The binder covered a patch of the Lcl C-terminal domain-containing protein from Labilithrix luteola made up of a short helix, nearby loops and parts of two strands. This surface mixed exposed hydrophobic side chains with charged groups and accessible backbone carbonyls. All structures and binding outcomes described here were computed, not measured.

Target sequence: MMRRTISARLVLLGLVVTLPTLADADADQYVAFNRQDVHITDFHTHLVWDRRVGPVVTFAEATALCAPNARVPTVKELLTLVDETPHPEYDETTGGLVTKMIDRDAFPATPVDAEYWTSSPSSPNYLFTVDFSTGSTATARYNGASLDKRRLRCVRFQK

Starting minibinder, 63 residues: QDGFPRIKIADGVYLSLISVKKVKDANGNEYDKYRFVLESTEDGITTYKLIIIYILLRRRRRR

Folding the sequences together gives this model.
């Protein structure tokens, strides 16, 4: 079944009508984690993610915080964490409901009051970021004057 | 650098397959869920967009 040779065009044109289930139990992506684990393995990508998120930082600070055993993710890597099913939850920072587009059992500490750094360049002095409230990308200034501060989730390859 | 090879689908437009997963809806229908990243460059500006495609594999009969 998985060996179908369907062109990307045909797939995109024919199948937009199906609805995802709210049972977002793709149980084999983030399998066998304990609540105390600081890191979690994505078994679809073989990436290991830090489950912690600290305060907003510049990109230089982000790079230093992930080193030496981890790094800032690329935009494609960070987008693998996006759960396209919206998950409303109460956010004490805003005092209201926010949407988090991420598996909250795997990543319980995912504030969405700021976007998250990637290492992927968008233009001079700017890198792509990911917004987990919308699942979309944006940009932030990493170099030059008036540096932006964004959230960080470090990644490494599974050894 | 990353493990997501891209396929050119038009000038300045690329698609990267991120994952394929089997999923079920609430009625037990089985799908392949394809997650792609669409990378497009227009006037020197690149954007990335997550594209989700579901392909029905099997309709589950109720018992």
């Amino acid at each position: 079944m998985m060996r179908r040779t369907i062109s990307a065009r045909l797939v995109l044109l024919g199948l937009v009508v199906t609805l995802p289930t709210l049972a977002d139990a793709d149980a084999d992506q983030y399998v066998a984690f304990n609540r105390q684990d600081v890191h979690i393995t994505d078994f679809h990508t073989h990436l290991v993610w830090d489950r912690r998120v600290g305060p907003v930082v510049t990109f230089a600070e982000a790079t230093a915080l992930c080193a030496p055993n981890a790094r800032v993710p690329t935009v494609k890597e960070l987008l693998t964490l996006v759960d396209e099913t919206p998950h409303p939850e109460y956010d004490e920072t805003t005092g209201g409901l926010v949407t988090k587009m991420i598996d909250r059992d795997a990543f319980p500490a995912t504030p969405v009051d700021a976007e998250y750094w990637t290492s992927s360049p968008s233009s001079p002095n700017y890198l792509f970021t990911v917004d987990f409230s919308t699942g979309s990308t944006a940009t932030a200034r990493y170099n030059g004057a008036s540096l932006d501060k964004r959230r960080l989730r470090c990644v490494r390859f599974q050894k | 650098q990353d493990g997501f090879p891209r396929i050119k689908i038009a000038d300045g437009v690329y698609l990267s397959l991120i994952s394929v997963k089997k999923v079920k809806d609430a009625n037990g229908n089985e799908y392949d869920k394809y997650r792609f990243v669409l990378e497009s460059t227009e006037d020197g500006i690149t954007t990335y967009k997550l594209i989700i495609i579901y392909i029905l594999l099997r309709r589950r009969r109720r018992r």

At the outset, binder Phe4 reached from a loop to target Thr45, Lys76, Glu77 and Thr80. From the binder's strands, Ser16, Ile18, Arg35, Val37 and Tyr48 met the target helix, while Lys33, Ile52 and Tyr54 gathered around target Glu84. Each round altered the best design so far, called the current lead.

Round 1 changed Val37 to Asp and Tyr48 to Met, and binding was expected to fall far below that of the starting design. Binder Val37, in strand 3, had rested on target Leu79. Binder Tyr48, in strand 4, had lain against target Val75 and Phe128 and made a backbone hydrogen bond with Thr137. The variant could not be placed reliably. Burying a charge or losing the aromatic ring could have been responsible.

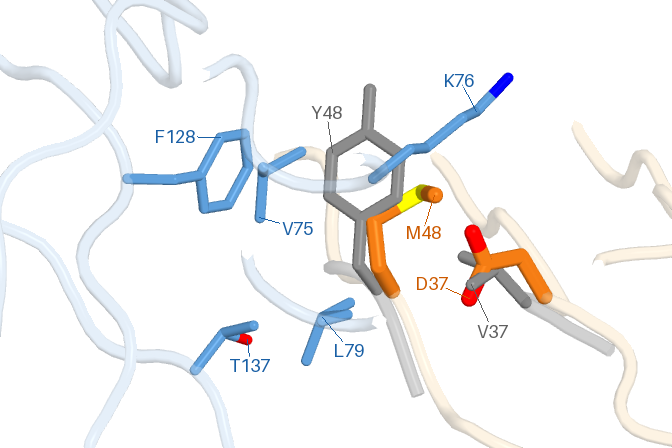
Val37 to Asp and Tyr48 to Met are laid onto the earlier pose, with old side chains gray, new ones orange, and target Val75, Lys76, Leu79, Phe128 and Thr137 blue. Only one of the repeated predictions is pictured each time, with dashes for its possible hydrogen bonds; a bond that most other predictions lack is treated as absent in the text.

In round 2, the variant with Ser16 to Lys and Lys21 to Arg was predicted to show much weaker binding than the current lead. In binder strand 2, Ser16 had hydrogen-bonded to target Lys76, and Lys21 had touched target His44. No dependable pose emerged. A lysine facing target Lys76 plausibly brought crowding and repulsion, although neither substitution was tested alone.

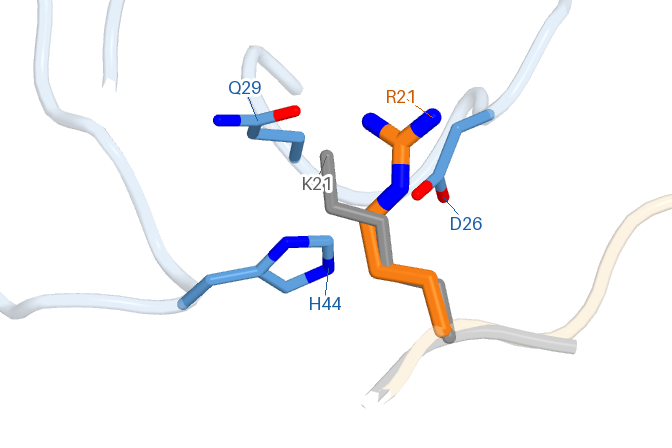
Lys21 to Arg is laid onto the earlier pose beside target Asp26, Gln29 and His44.

As for Lys21 to Leu in round 3, the binder ended up with better predicted binding. Leucine kept the contact with target His44 and added one with Asp26, which also gained a salt bridge to binder Lys33. A compact, uncharged side chain may have settled more easily against these target loops. The substitution was carried forward.

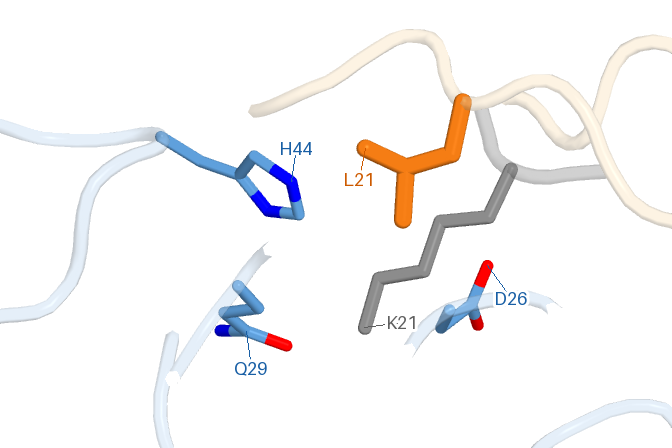
Lys21 to Leu is shown with target Asp26, Gln29 and His44.

Round 4 changed Lys33 to Ile, and the variant, set against the current lead, was modelled as a weaker binder. This strand 3 lysine had formed salt bridges with target Asp26 and Glu84. Isoleucine only grazed Glu84, the pose shifted, and binder Leu21 left target Asp26. A hydrocarbon side chain was probably a poor partner for this acidic patch.

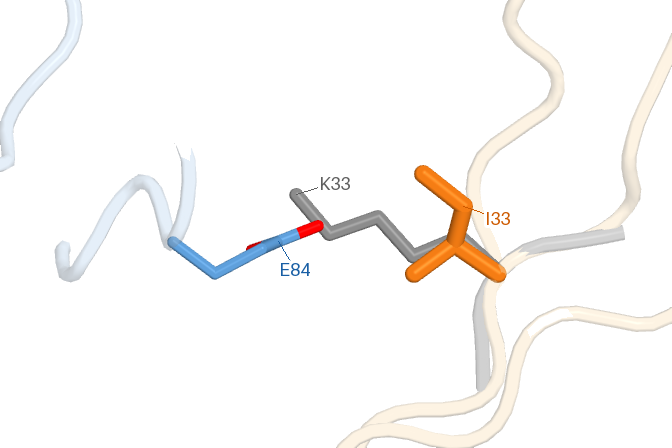
Lys33 to Ile appears near target Glu84, with the old binder laid onto the new pose.

Once round 5 changed Ile9 to Trp, binding was expected to stay level with the current lead. Binder Ile9, in strand 1, had no consistent target partner, whereas tryptophan reached target Ile6 in a shifted pose. This extra contact outside the main patch brought no evident benefit, and the substitution was not kept.

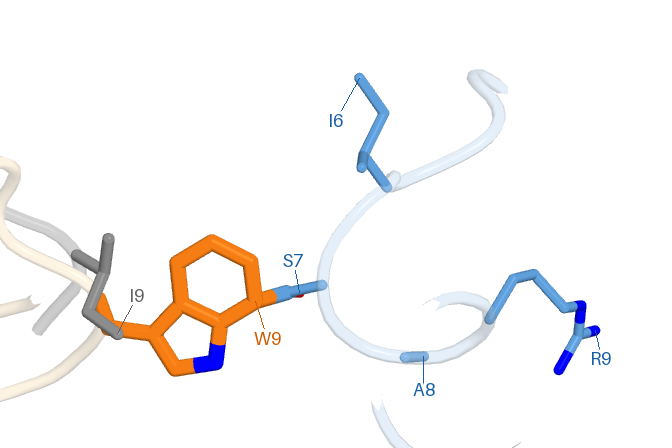
Ile9 to Trp is shown with target Ile6, Ser7, Ala8 and Arg9.

The Phe4 to Glu variant of round 6 was predicted to bind far more weakly than the current lead. Binder Phe4 had nestled among target Thr45, Lys76, Glu77 and Thr80, with a backbone hydrogen bond to Lys76. With glutamate, no trustworthy pose was found. Losing the ring's broad packing surface was the likely cause, perhaps compounded by repulsion from target Glu77.

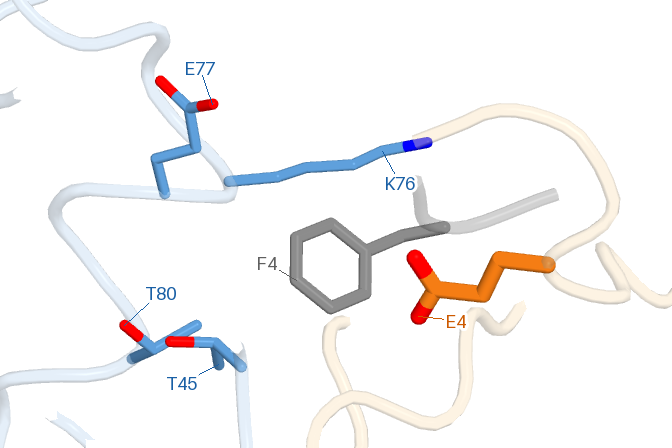
Phe4 to Glu is laid onto the earlier pose among target Thr45, Lys76, Glu77 and Thr80.

Round 7 combined Lys33 to Tyr with Ile52 to Arg, and predicted binding ended up worse. Binder Tyr33 touched and hydrogen-bonded to target Glu84 but lacked the lysine's salt bridges. In strand 4, Arg52 kept the isoleucine's contact with Glu84, adding a salt bridge to it and a hydrogen bond to the backbone of target Gly135. The pose moved, however, and binder Val37 exchanged target Leu79 for Lys76. The new polar bonds apparently did not repay the losses.

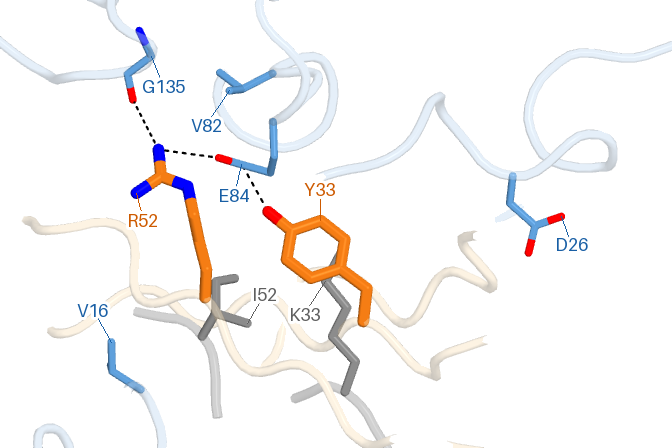
Lys33 to Tyr and Ile52 to Arg are shown with target Val16, Asp26, Val82, Glu84 and Gly135.

In round 8, the Phe4 to Asn variant, compared with the current lead, was computed to be a far weaker binder. The ring's contacts with the target helix and Thr45 again gave way to an uncertain pose. Because asparagine is neutral, charge repulsion could not explain both results at this position, which pointed to a need for the large hydrophobic side chain.

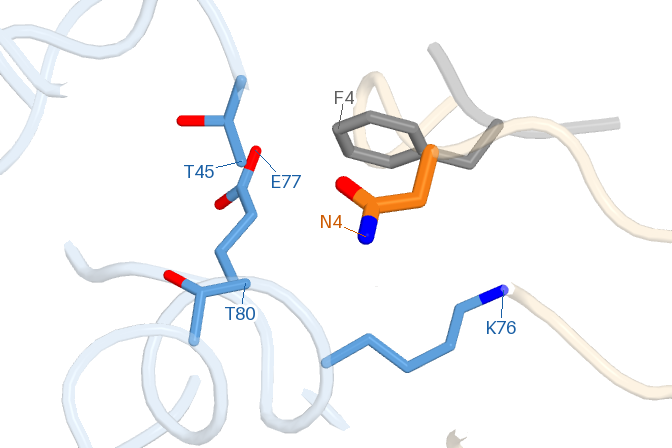
Phe4 to Asn is shown with target Thr45, Lys76, Glu77 and Thr80.

With Ile53 to Leu in round 9, binding was expected to remain about the same. Neither side chain at this strand 4 position engaged the target steadily. The pose shifted and binder Lys33 lost its salt bridge to target Asp26, suggesting that this particular bridge was dispensable. The current lead kept Ile53.

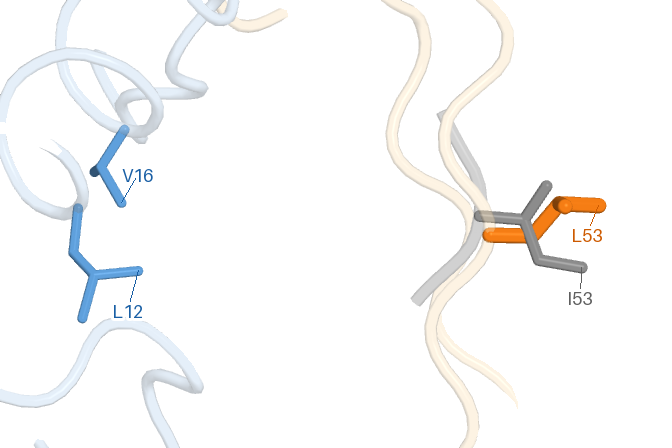
Ile53 to Leu is shown with target Leu12 and Val16.

Round 10 changed Arg35 to Tyr, a variant predicted to show weaker binding than the current lead. From strand 3, arginine had donated hydrogen bonds to the backbone of target Thr80 and Val82. Tyrosine bonded to target Gln29 instead, and in the altered pose binder Phe4 lost target Thr45 and Glu77. Carbonyls at the end of a helix suit a positively charged donor, which probably favored arginine.

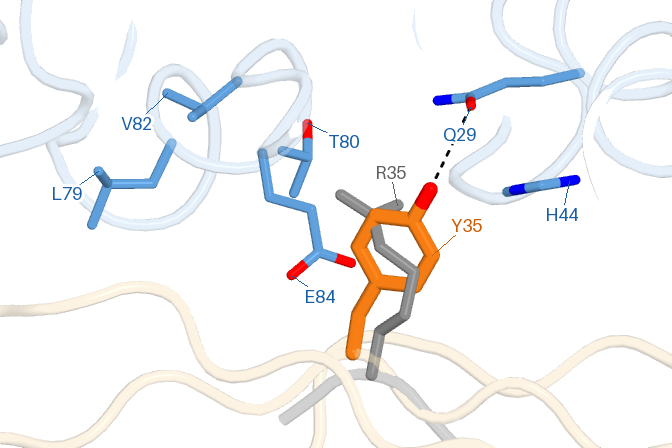
Arg35 to Tyr is shown with target Gln29, His44, Leu79, Thr80, Val82 and Glu84.

As for Arg35 to Gln in round 11, the binder ended up with worse modelled binding. Glutamine merely brushed target Leu79, Thr80 and Val82, without arginine's bonds to the backbone. Gains elsewhere, including a backbone hydrogen bond between binder Val20 and target His44, did not compensate. Polarity alone seemed insufficient without arginine's reach and charge.

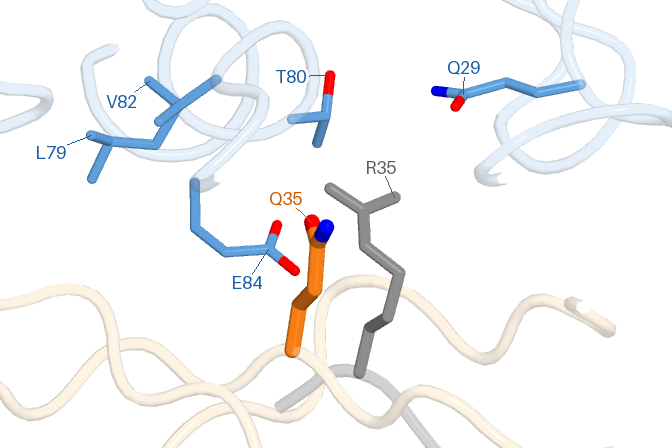
Arg35 to Gln is shown with target Gln29, Leu79, Thr80, Val82 and Glu84.

The Lys24 to Glu variant of round 12, set against the current lead, was a weaker binder in the prediction. This strand 2 lysine had skimmed target Leu22 and Ala25, and glutamate skimmed Leu22 and Ala23. Such faint contacts did not explain the result, though nearby target Asp24 and Asp26 might have disfavored another negative charge.

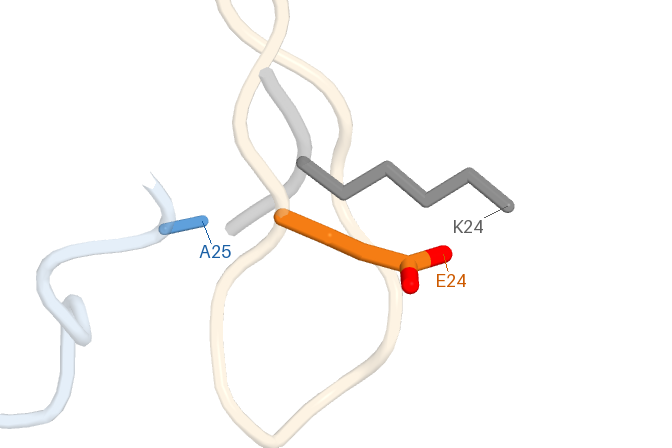
Lys24 to Glu is shown with target Ala25.

Once round 13 changed Leu21 to Lys and Lys22 to Pro, binding was expected to decrease. The restored binder Lys21 still touched target His44 but traded packing against Asp26 for a salt bridge to Asp28. Binder position 22 lost its light touch on target Ala25 and Asp26, and the pose shifted. The reversion undid an earlier gain, and proline, lacking a backbone NH, may also have disturbed strand 2.

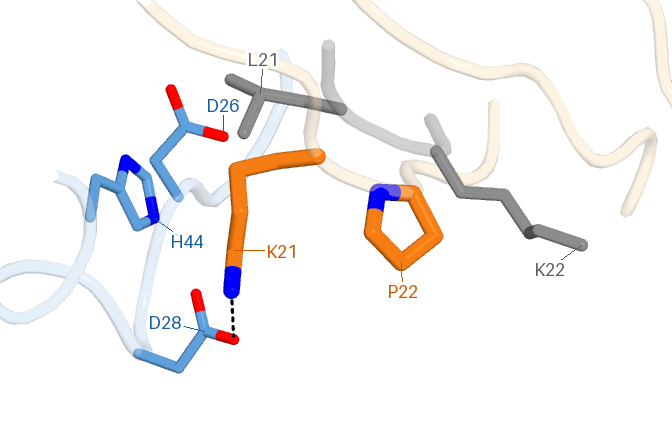
Leu21 to Lys and Lys22 to Pro are shown with target Asp26, Asp28 and His44.

In round 14, the Asp25 to Gln variant was predicted to show stronger binding than the current lead. In binder strand 2, aspartate had only grazed target Leu22, while glutamine lightly touched target Pro20, Thr21, Asp24 and Ala25. As the pose adjusted, binder Leu21 moved from target Asp26 to Gln29, and binder Lys33 also released Asp26. Removing a negative charge beside this acidic loop may have eased repulsion. Gln25 was carried forward.

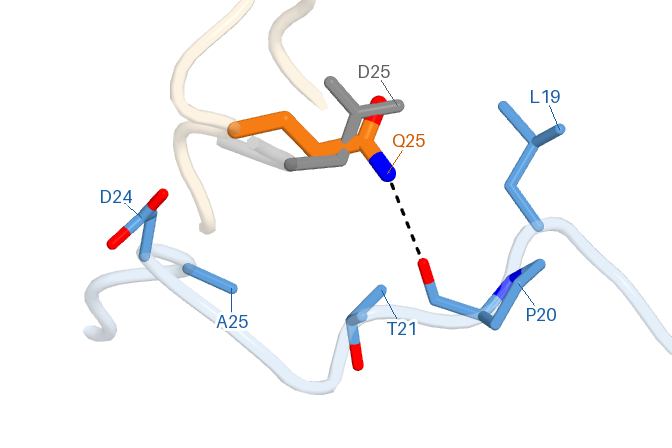
Asp25 to Gln appears near target Leu19, Pro20, Thr21, Asp24 and Ala25, with the old binder laid onto the new pose.

Round 15 paired Ile18 to Val with Arg60 to Ala, and computed binding ended up better. Valine in strand 2 lay against target Thr80 as isoleucine had, and binder loop position 60 had no lasting target contact before or after. Binder Asp2 gained a hydrogen bond to target Thr74 and contact with Glu77. The smaller valine may have improved the fit, but neither substitution could be credited alone. Both joined the current lead.

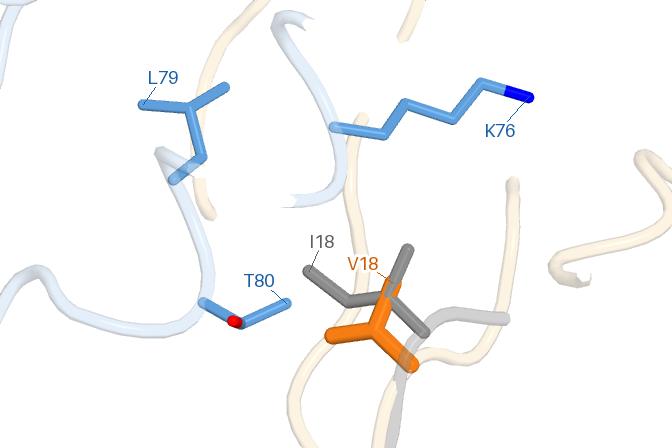
Ile18 to Val is shown with target Lys76, Leu79 and Thr80.

Round 16 changed Ile53 to Glu, giving a weaker predicted binder than the current lead. Neither residue held a steady contact with the target, so the effect was presumably indirect. The pose shifted, and although binder Asp2 gained a salt bridge to target Lys76, the backbone hydrogen bonds from binder Lys22 and Lys24 to target Asp28 and Asp26 disappeared.

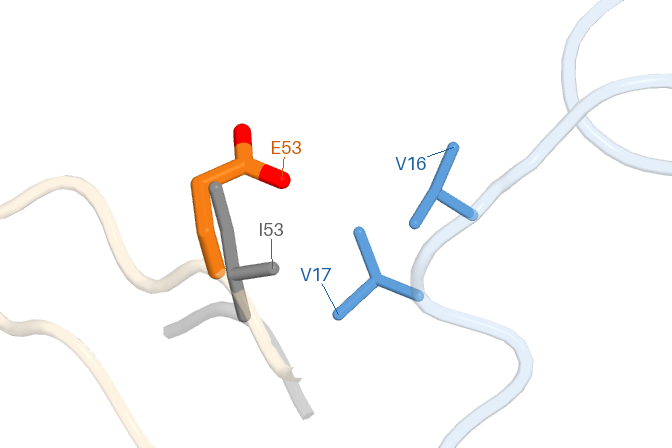
Ile53 to Glu is shown with target Val16 and Val17.

With Gln1 to Lys and Glu39 to Gln in round 17, binding was expected to stay level. The binder's N-terminal Gln1 had scarcely reached target Thr74, and its strand 3 Glu39 had just brushed target Lys76. Neither replacement kept a regular contact, suggesting that both positions were peripheral. The substitutions were not retained.

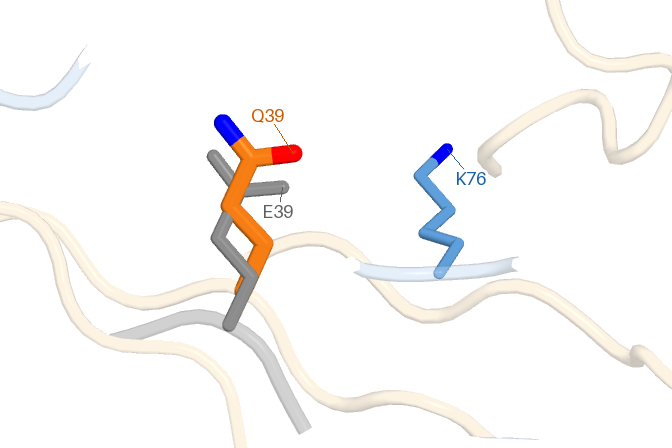
Glu39 to Gln is shown with target Lys76.

The best design overall came from round 15 and carried Lys21 to Leu, Asp25 to Gln, Ile18 to Val and Arg60 to Ala. It was predicted to bind far better than the starting design, with a confidently modelled interface.

Final sequence: QDGFPRIKIADGVYLSLVSVLKVKQANGNEYDKYRFVLESTEDGITTYKLIIIYILLRRARRR

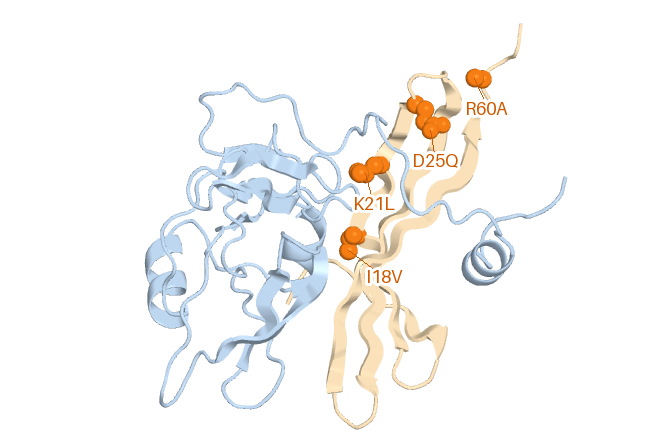
The final complex is shown with the target pale blue, the binder pale orange and side chains that differ from the start as orange spheres.

The predictions favored a binder that held the target helix with a large hydrophobic ring at position 4 and a long, positively charged hydrogen-bond donor at 35. They also favored lysine at 33, facing target Glu84. Small polar Ser16, hydrophobic Val18 and Val37, and aromatic Tyr48 lined the helix, although the evidence for each came from paired substitutions. Beside the target's acidic loop, uncharged Leu21 and Gln25 were preferred, with binder positions 22 and 24 pairing through the backbone. The predictions argued against acidic residues at binder positions 24, 25 and 53, against polar replacements for Phe4, and against giving up Lys33 or Arg35, even when the replacement made a new hydrogen bond.